The target is a T9SS type A sorting domain-containing protein from an unclassified Flavobacterium, possibly a single domain of it: MLKIILSPNPTSRFLNLNFKSQGKKGKLKVINTSGQIILEKNIFSQNGIFQDQFDVSRLNNGVYILLVQDEKKGDCKKFIKQ

The starting binder is an antibody Fv: VH: EVQLQQSGPVLVKPGASVKISCKASGYDFTDSNMHWVRQSNGKSLEWIGRIDPEDGKTSYKHNFKDKASLTVDKSSSTAYMELHSLTSEDSAVYYCARDILMYWGQGTTLTVSS VL: QAVVTQESALTTSPGETVTLTCRSSTGAITKNNVVNWVQEKPDHLFTGLIAGTDVRVPGVPARFSGSLIGDKAALTITGAQTEDEAIYFCALVINGHWVFGGGTKLTVL

This is the structural model for those sequences.
Amino acid sequence: MLKIILSPNPTSRFLNLNFKSQGKKGKLKVINTSGQIILEKNIFSQNGIFQDQFDVSRLNNGVYILLVQDEKKGDCKKFIKQ
Amino acid sequence: EVQLQQSGPVLVKPGASVKISCKASGYDFTDSNMHWVRQSNGKSLEWIGRIDPEDGKTSYKHNFKDKASLTVDKSSSTAYMELHSLTSEDSAVYYCARDILMYWGQGTTLTVSS
Amino acid sequence: QAVVTQESALTTSPGETVTLTCRSSTGAITKNNVVNWVQEKPDHLFTGLIAGTDVRVPGVPARFSGSLIGDKAALTITGAQTEDEAIYFCALVINGHWVFGGGTKLTVL
């Protein structure tokens, strides 16, 4: 089980991602309520941790799903833009 | 480890209502939406709807909006689906599945028989 | 409305590589679509395999992979095993609703 930490949640601009990695390469995908992947970004671990900050200020207010991938496997977590 | 444990099989007469439960463990219940899906007689799967366990907000496929009512109990990490005005056409296996359909319950068989 | 189409049946042998496909009536499946693959085994046991086109669900064997091939989504089993005999469904999110394909029965002989 990947433990995905998102902060702040809800957010108005920046979303900070933190999760412990087993690999060096990862990816994140942001999915809107229509089922579209609206953002995709490669991420790389440092010291066994994927850490990243991304700007969501241009997203419409609402609920989103972050799908996080460590190498080829992953999990998801809901976040709120407001 | 994510687990979704559903209530047992149900046999009811036409016109009845039933409530199926789905108890979640292995994750924070409010981190993900819960979806409901059915499979009739080994045929294709139909998505029924979803519920956000944080605030109880629901979305339904149009043909199910008068058939199904989704609720949650945060304190017990349990999602519920109530099915109304049952007919033999509603006989199926019903599943809960966590967002985005990554983890599935074991299914609840519903038989509607006169 | 939208129809998701899969092969009705495929046959493979242990050790072989097999690819199942998933097509949408609404147009090409692209990197912007959310596509899932789920496995059904007896008796009505469903297991998520792939989410978001290419992300393996934790606990799923590495021989299962997801991809896009042309206008279709694909599930590839590299080195099929006898326990992979099952029915495989793809699912797409279309206008906020999940739409399932009819399923592919995979036989491993």

The site spans target strands bearing hydrophobic I31, I65 and L67 and the stretch D75, C76, K77 and K78, along with loops around G35 and K73. Numbering is sequential along each chain, and binder residues are marked VH or VL. All structures and effects on binding are computed, and none has been tested experimentally. Each step mutates the baseline, the best design so far.

## Step 1: VH S32E and Y103H

VH S32, in CDR-H1, grazes target C76 and K78, while VH Y103, in CDR-H3, hydrogen bonds to target D75. The prediction for this pair is a large setback. VH H103 holds no steady contact, and VH E32 lies near target D75. Repulsion between these carboxylates is a plausible cause, though the lost hydrogen bond may contribute.

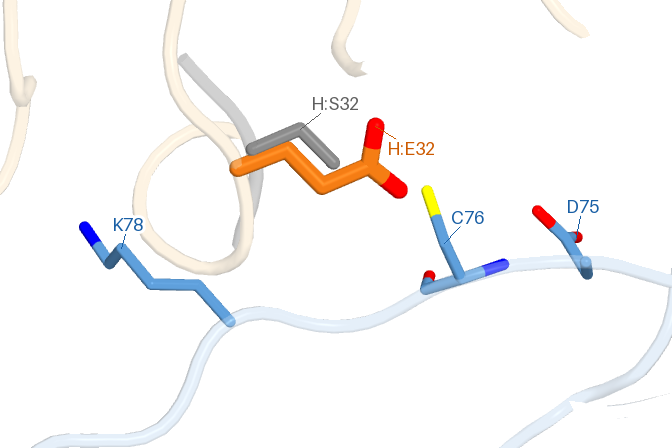
VH S32E with target D75, C76 and K78; close-ups show the old side chain in gray, the new in orange and the target in blue. The close-ups each come from a single predicted structure, whose polar contacts are dashed; the text counts only contacts that most of the models share.

## Step 2: VL N32R and V93A

VL N32, in CDR-L1, forms a backbone hydrogen bond with target I37, and VL V93, in CDR-L3, rests against target G35. With both mutations, the binder is predicted to bind more readily, and this becomes the baseline. Both contacts persist. VL N95 gains a backbone hydrogen bond with target S34, while VL V34 leaves target G35. The smaller alanine may let CDR-L3 settle closer, but neither mutation is tested alone.

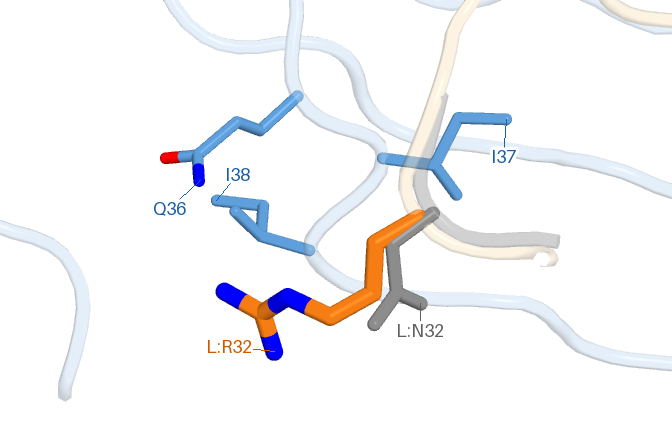
VL N32R with target Q36, I37 and I38.

## Step 3: VH S32E, M102S and Y103H

VH S32 skims target C76 and K78, VH M102 lies against target D75, and VH Y103 now only brushes D75. Swapped into the baseline, these mutations greatly impair predicted binding. VH S102 and H103 make no steady contact. VH E32 reaches target C76 but again sits near D75, so charge repulsion remains a suspect.

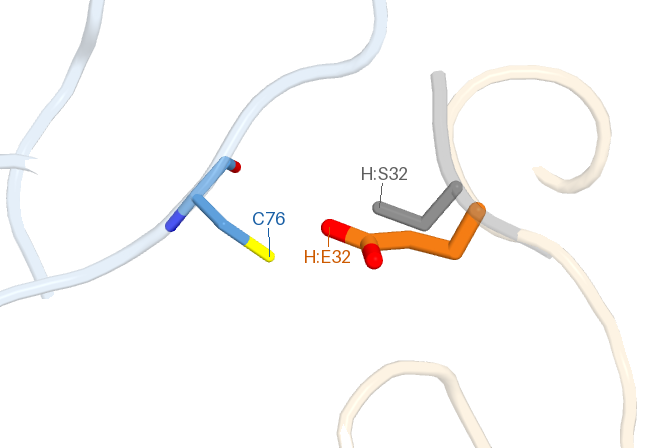
VH S32E with target C76.

## Step 4: VH E54K and I100V

VH E54, in CDR-H2, lightly touches target K78, and VH I100, in CDR-H3, presses against target I65 and L67. Set against the baseline, this variant is a weaker predicted binder. VH V100 keeps target I65 but loses L67, and VH K54 grazes target K78 and I80. Reduced hydrophobic packing or a positive charge near K78 could outweigh a new hydrogen bond from VH N33 to that lysine.

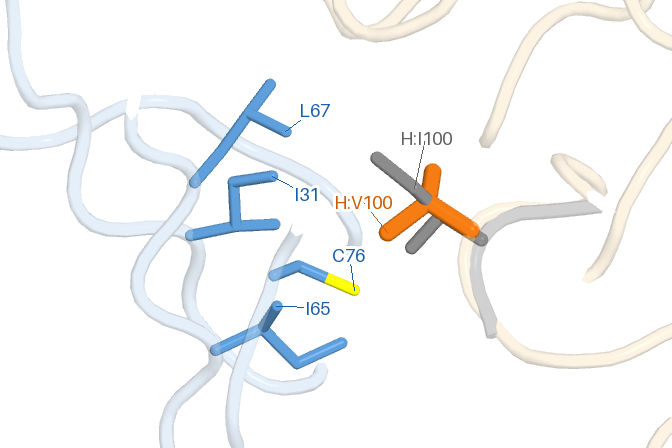
VH I100V with target I31, I65, L67 and C76.

## Step 5: VL K31E and V55I

VL K31 brushes target I37, and VL V55, in CDR-L2, nestles against target L67, Q69 and G74. The computed result is a setback. VL E31 remains peripheral, while VL I55 trades target G74 for K29. The longer side chain may fit less well, although the charge reversal could also be responsible.

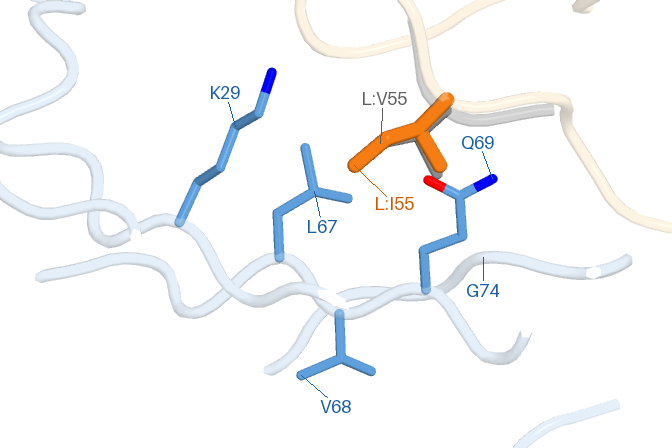
VL V55I with target K29, L67, V68, Q69 and G74.

## Step 6: VH I100L

VH I100 contacts target I65 and L67. With leucine here, the binder is expected to bind more readily, and the mutation joins the baseline. VH L100 keeps both neighbors and adds target I31 and C76. Leucine has the same size as isoleucine but branches farther from the backbone, which probably lets it cover this hydrophobic patch more fully.

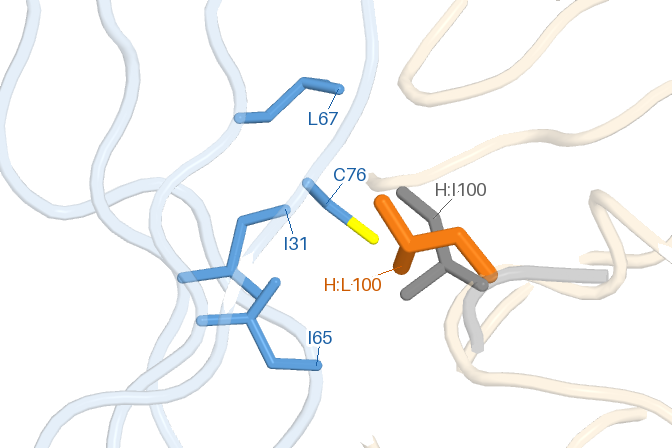
VH I100L with target I31, I65, L67 and C76.

## Step 7: VH D99N and Y103F, VL N95W

VH D99 lies against target I65, VH Y103 hydrogen bonds to target D75 in this baseline, and VL N95 skims target S34. Together, the mutations sharply impair modeled binding. VH N99 shifts to target C76, VH F103 lacks the bonding hydroxyl and loses contact, and VL W95 still only skims S34. Packing with target M1, K73 and K78 is lost elsewhere, suggesting a wider disturbance that cannot be assigned to one mutation.

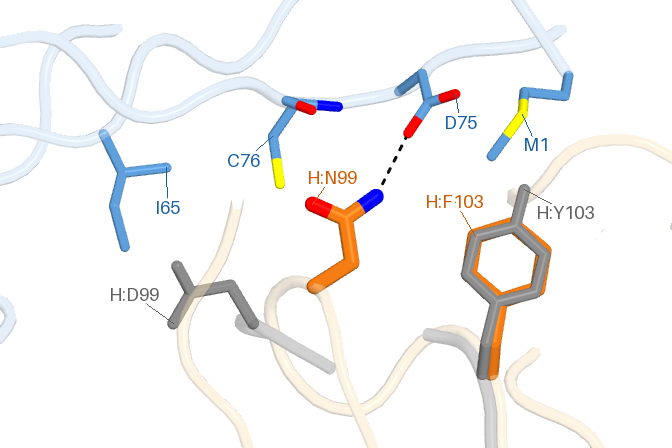
VH D99N and Y103F with target M1, I65, D75 and C76.

## Step 8: VH D31G and VL R32N

VH D31 forms a salt bridge with target K77 and a backbone hydrogen bond with target K78; VL R32 bonds to target I37 through its backbone. The variant is predicted to bind about as well as the baseline, which is retained. Both backbone bonds survive, and VL N32 adds a hydrogen bond to the I37 backbone. VH D28 takes over the bridge to K77, which may compensate for the missing aspartate.

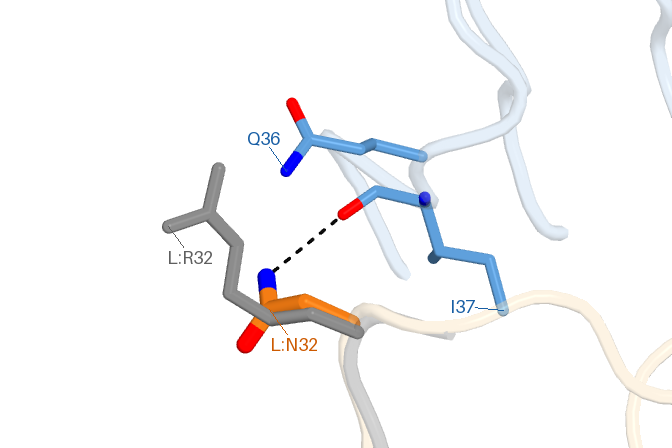
VL R32N with target Q36 and I37.

## Step 9: VH D99E

VH D99 sits against target I65. In the prediction, lengthening it is a neutral change, and it is not kept. VH E99 retains the charge and reaches target C76 as well as I65, but the added contact brings no clear benefit.

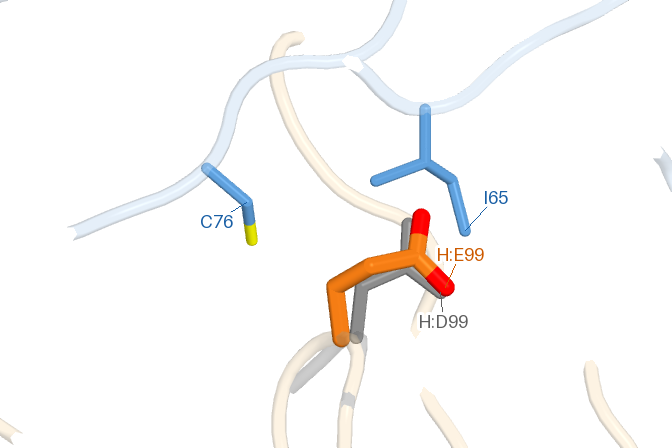
VH D99E with target I65 and C76.

## Step 10: VH D52Y

VH D52, in CDR-H2, lies alongside target K78 and forms a salt bridge with it. With tyrosine here, the binder is predicted to bind less readily. VH Y52 contacts target V63 instead, while K78 gains a salt bridge from VH E54 and a hydrogen bond from VH N33. These replacements apparently cannot match a well-placed aspartate.

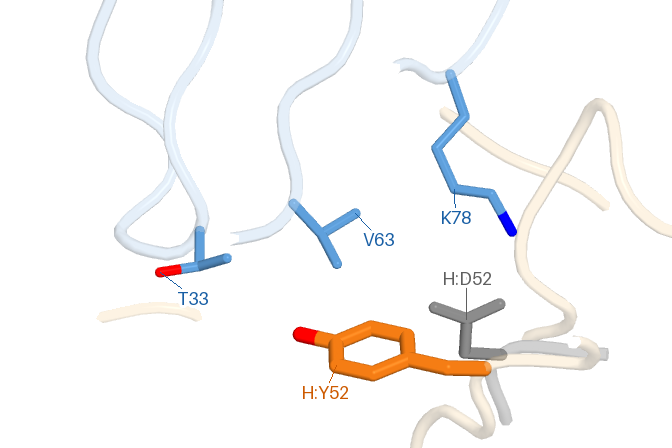
VH D52Y with target T33, V63 and K78.

## Step 11: VH S32N and D99E, VL D54R

VH S32 grazes target K78, VH D99 contacts target I65, and VL D54, in CDR-L2, forms a salt bridge with target K29. Swapped in together, the mutations boost predicted binding, and all three enter the baseline. VH N32 lightly touches target C76, K77 and K78, and VH E99 adds C76. VL R54 only skims target K29 and Q69, and VL G52 loses its hydrogen bond to K29. Since VH D99E alone is neutral, the gain probably involves the other mutations, but the contacts do not clearly explain it.

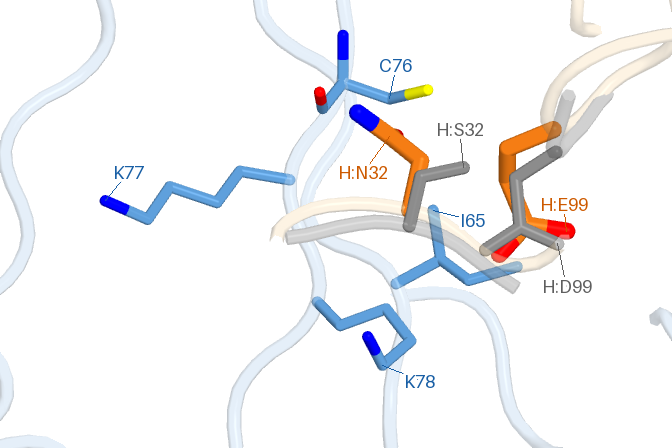
VH D99E and S32N with target I65, C76, K77 and K78.

## Step 12: VH T30E and D31Y, VL V34L

VH T30 and D31 hydrogen bond to target K78 through their backbones, D31 also pairs with target K77, and VL V34 contacts target I31 and I37. This variant is a weaker predicted binder than the baseline. The backbone bonds hold, VH Y31 rests against K77, and VH D28 supplies the salt bridge. VL L34 exchanges target I37 for G35. Because step 8 tolerates the same transfer of the bridge, added bulk or the lost I37 packing seems the likelier cause.

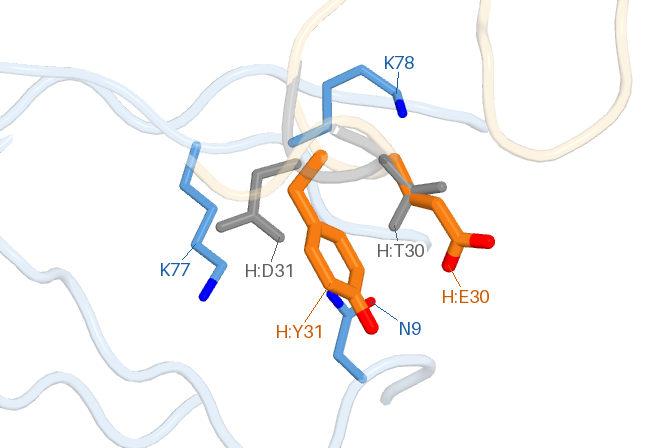
VH D31Y and T30E with target N9, K77 and K78.

## Step 13: VL V55T, V57T and H97E

VL V55 contacts target L67, Q69 and G74, while VL V57 and H97 have no steady target partners. The modeled result is neutral, so the baseline stands. VL T55 preserves its neighbors and adds a hydrogen bond to Q69, probably fitting because threonine is shaped like valine. VL T57 grazes target K73 and G74, and VL E97 still has no steady partner.

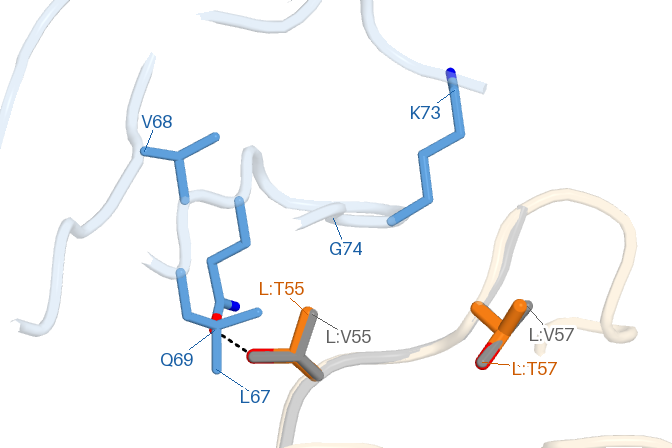
VL V55T and V57T with target L67, V68, Q69, K73 and G74.

## Step 14: VH L100F and Y103V

VH L100 covers target I31, I65, L67 and C76, and VH Y103 brushes target M1 and D75. With these mutations, the binder is expected to bind far less readily. VH F100 loses target C76, and VH V103 holds no steady contact. The rigid ring may suit the patch poorly, though its effect is not separated from that of the valine.

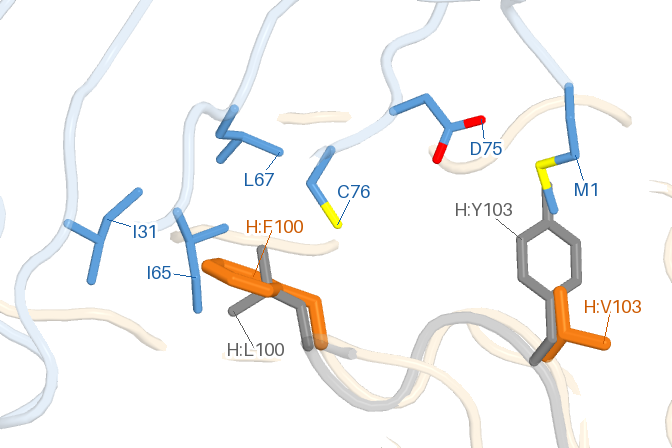
VH L100F and Y103V with target M1, I31, I65, L67, D75 and C76.

## Step 15: VH R50I and L100I, VL R56W

VH R50 skims target T33, VH L100 covers the hydrophobic patch, and VL R56 hydrogen bonds to the backbone of target K72 and G74. In the baseline, these mutations severely impair computed binding. The binder shifts on the target, VH I50 loses contact, and VH I100 keeps only target L67. VL W56 gives up K72 and spreads over target L67, Q69, G74, D75 and C76, while VL V55 loses L67 and Q69. The indole may crowd out its neighbors, compounding the return to the less favored isoleucine.

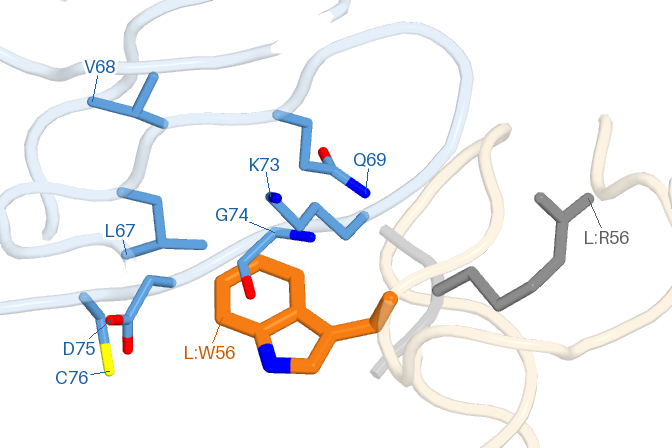
VL R56W with target L67, V68, Q69, K73, G74, D75 and C76.

## Step 16: VH Y103E

VH Y103 lightly touches target M1 and D75. The variant is an equivalent binder by prediction and is not adopted. VH E103 makes no steady contact, so the tyrosine appears dispensable here. This points toward the accompanying mutations in steps 1, 3, 7 and 14, although those use different replacements and mostly earlier baselines.

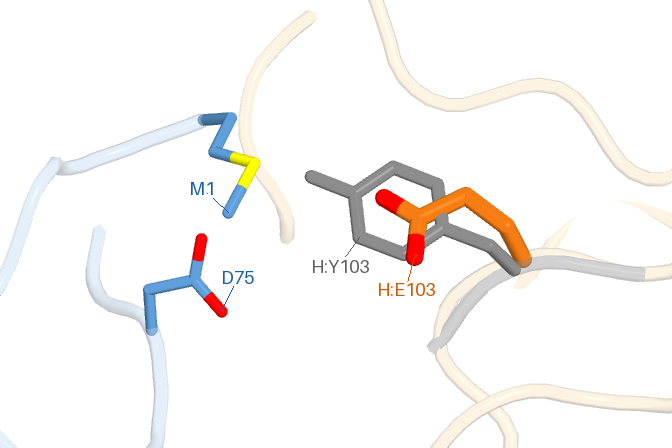
VH Y103E with target M1 and D75.

## Step 17: VL R54D and W98P

VL R54 grazes target K29 and Q69, and VL W98 has no steady target contact. The predicted effect is neutral, leaving the baseline unchanged. VL D54 restores the salt bridge to K29, VL G52 regains its hydrogen bond there, and VL P98 makes no steady contact. Unless the proline masks a gain, pairing with K29 seems to add little.

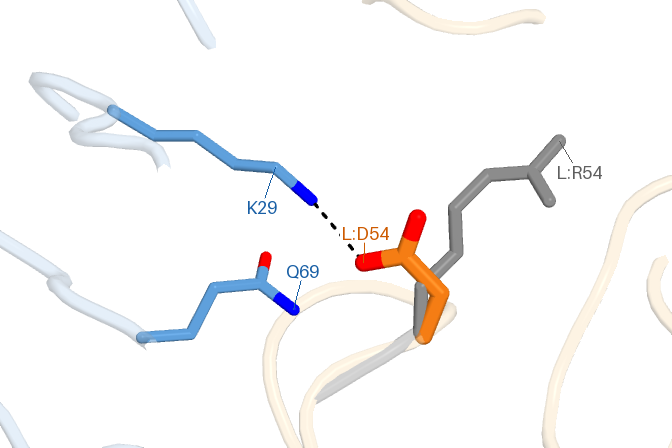
VL R54D with target K29 and Q69.

## What the target asks of a binder

The best design comes from step 11 and carries VH S32N, D99E and I100L with VL N32R, D54R and V93A: VH: EVQLQQSGPVLVKPGASVKISCKASGYDFTDNNMHWVRQSNGKSLEWIGRIDPEDGKTSYKHNFKDKASLTVDKSSSTAYMELHSLTSEDSAVYYCARELLMYWGQGTTLTVSS VL: QAVVTQESALTTSPGETVTLTCRSSTGAITKRNVVNWVQEKPDHLFTGLIAGTRVRVPGVPARFSGSLIGDKAALTITGAQTEDEAIYFCALAINGHWVFGGGTKLTVL

Its interface is modeled with confidence, and it is predicted to bind far better than the starting antibody.

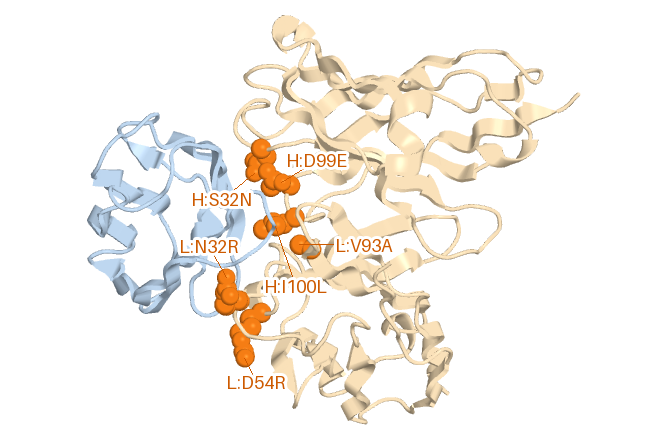
The final complex, with the target in pale blue, the binder in pale orange and side chains that differ from the start as orange spheres.

The predictions favor leucine at VH 100, covering target I31, I65, L67 and C76, and aspartate at VH 52, paired with target K78. These preferences rest on single mutations. VH R98 bridges to target D75 in both the starting and final designs but is never varied. Backbone hydrogen bonds from VH 30 and 31 and VL 32, 56 and 96 secure target K78, I37, G74 and S34.

Combined mutations suggest, less firmly, a small or neutral polar residue at VH 32, valine at VL 34, valine or threonine at VL 55 and alanine at VL 93. VH 99 accepts either acid, and VH 31, VH 103 and VL 54 appear to allow some variety. The models disfavor designs that put glutamate at VH 32 near target D75, or aromatic bulk at VH 52, VH 100 or VL 56.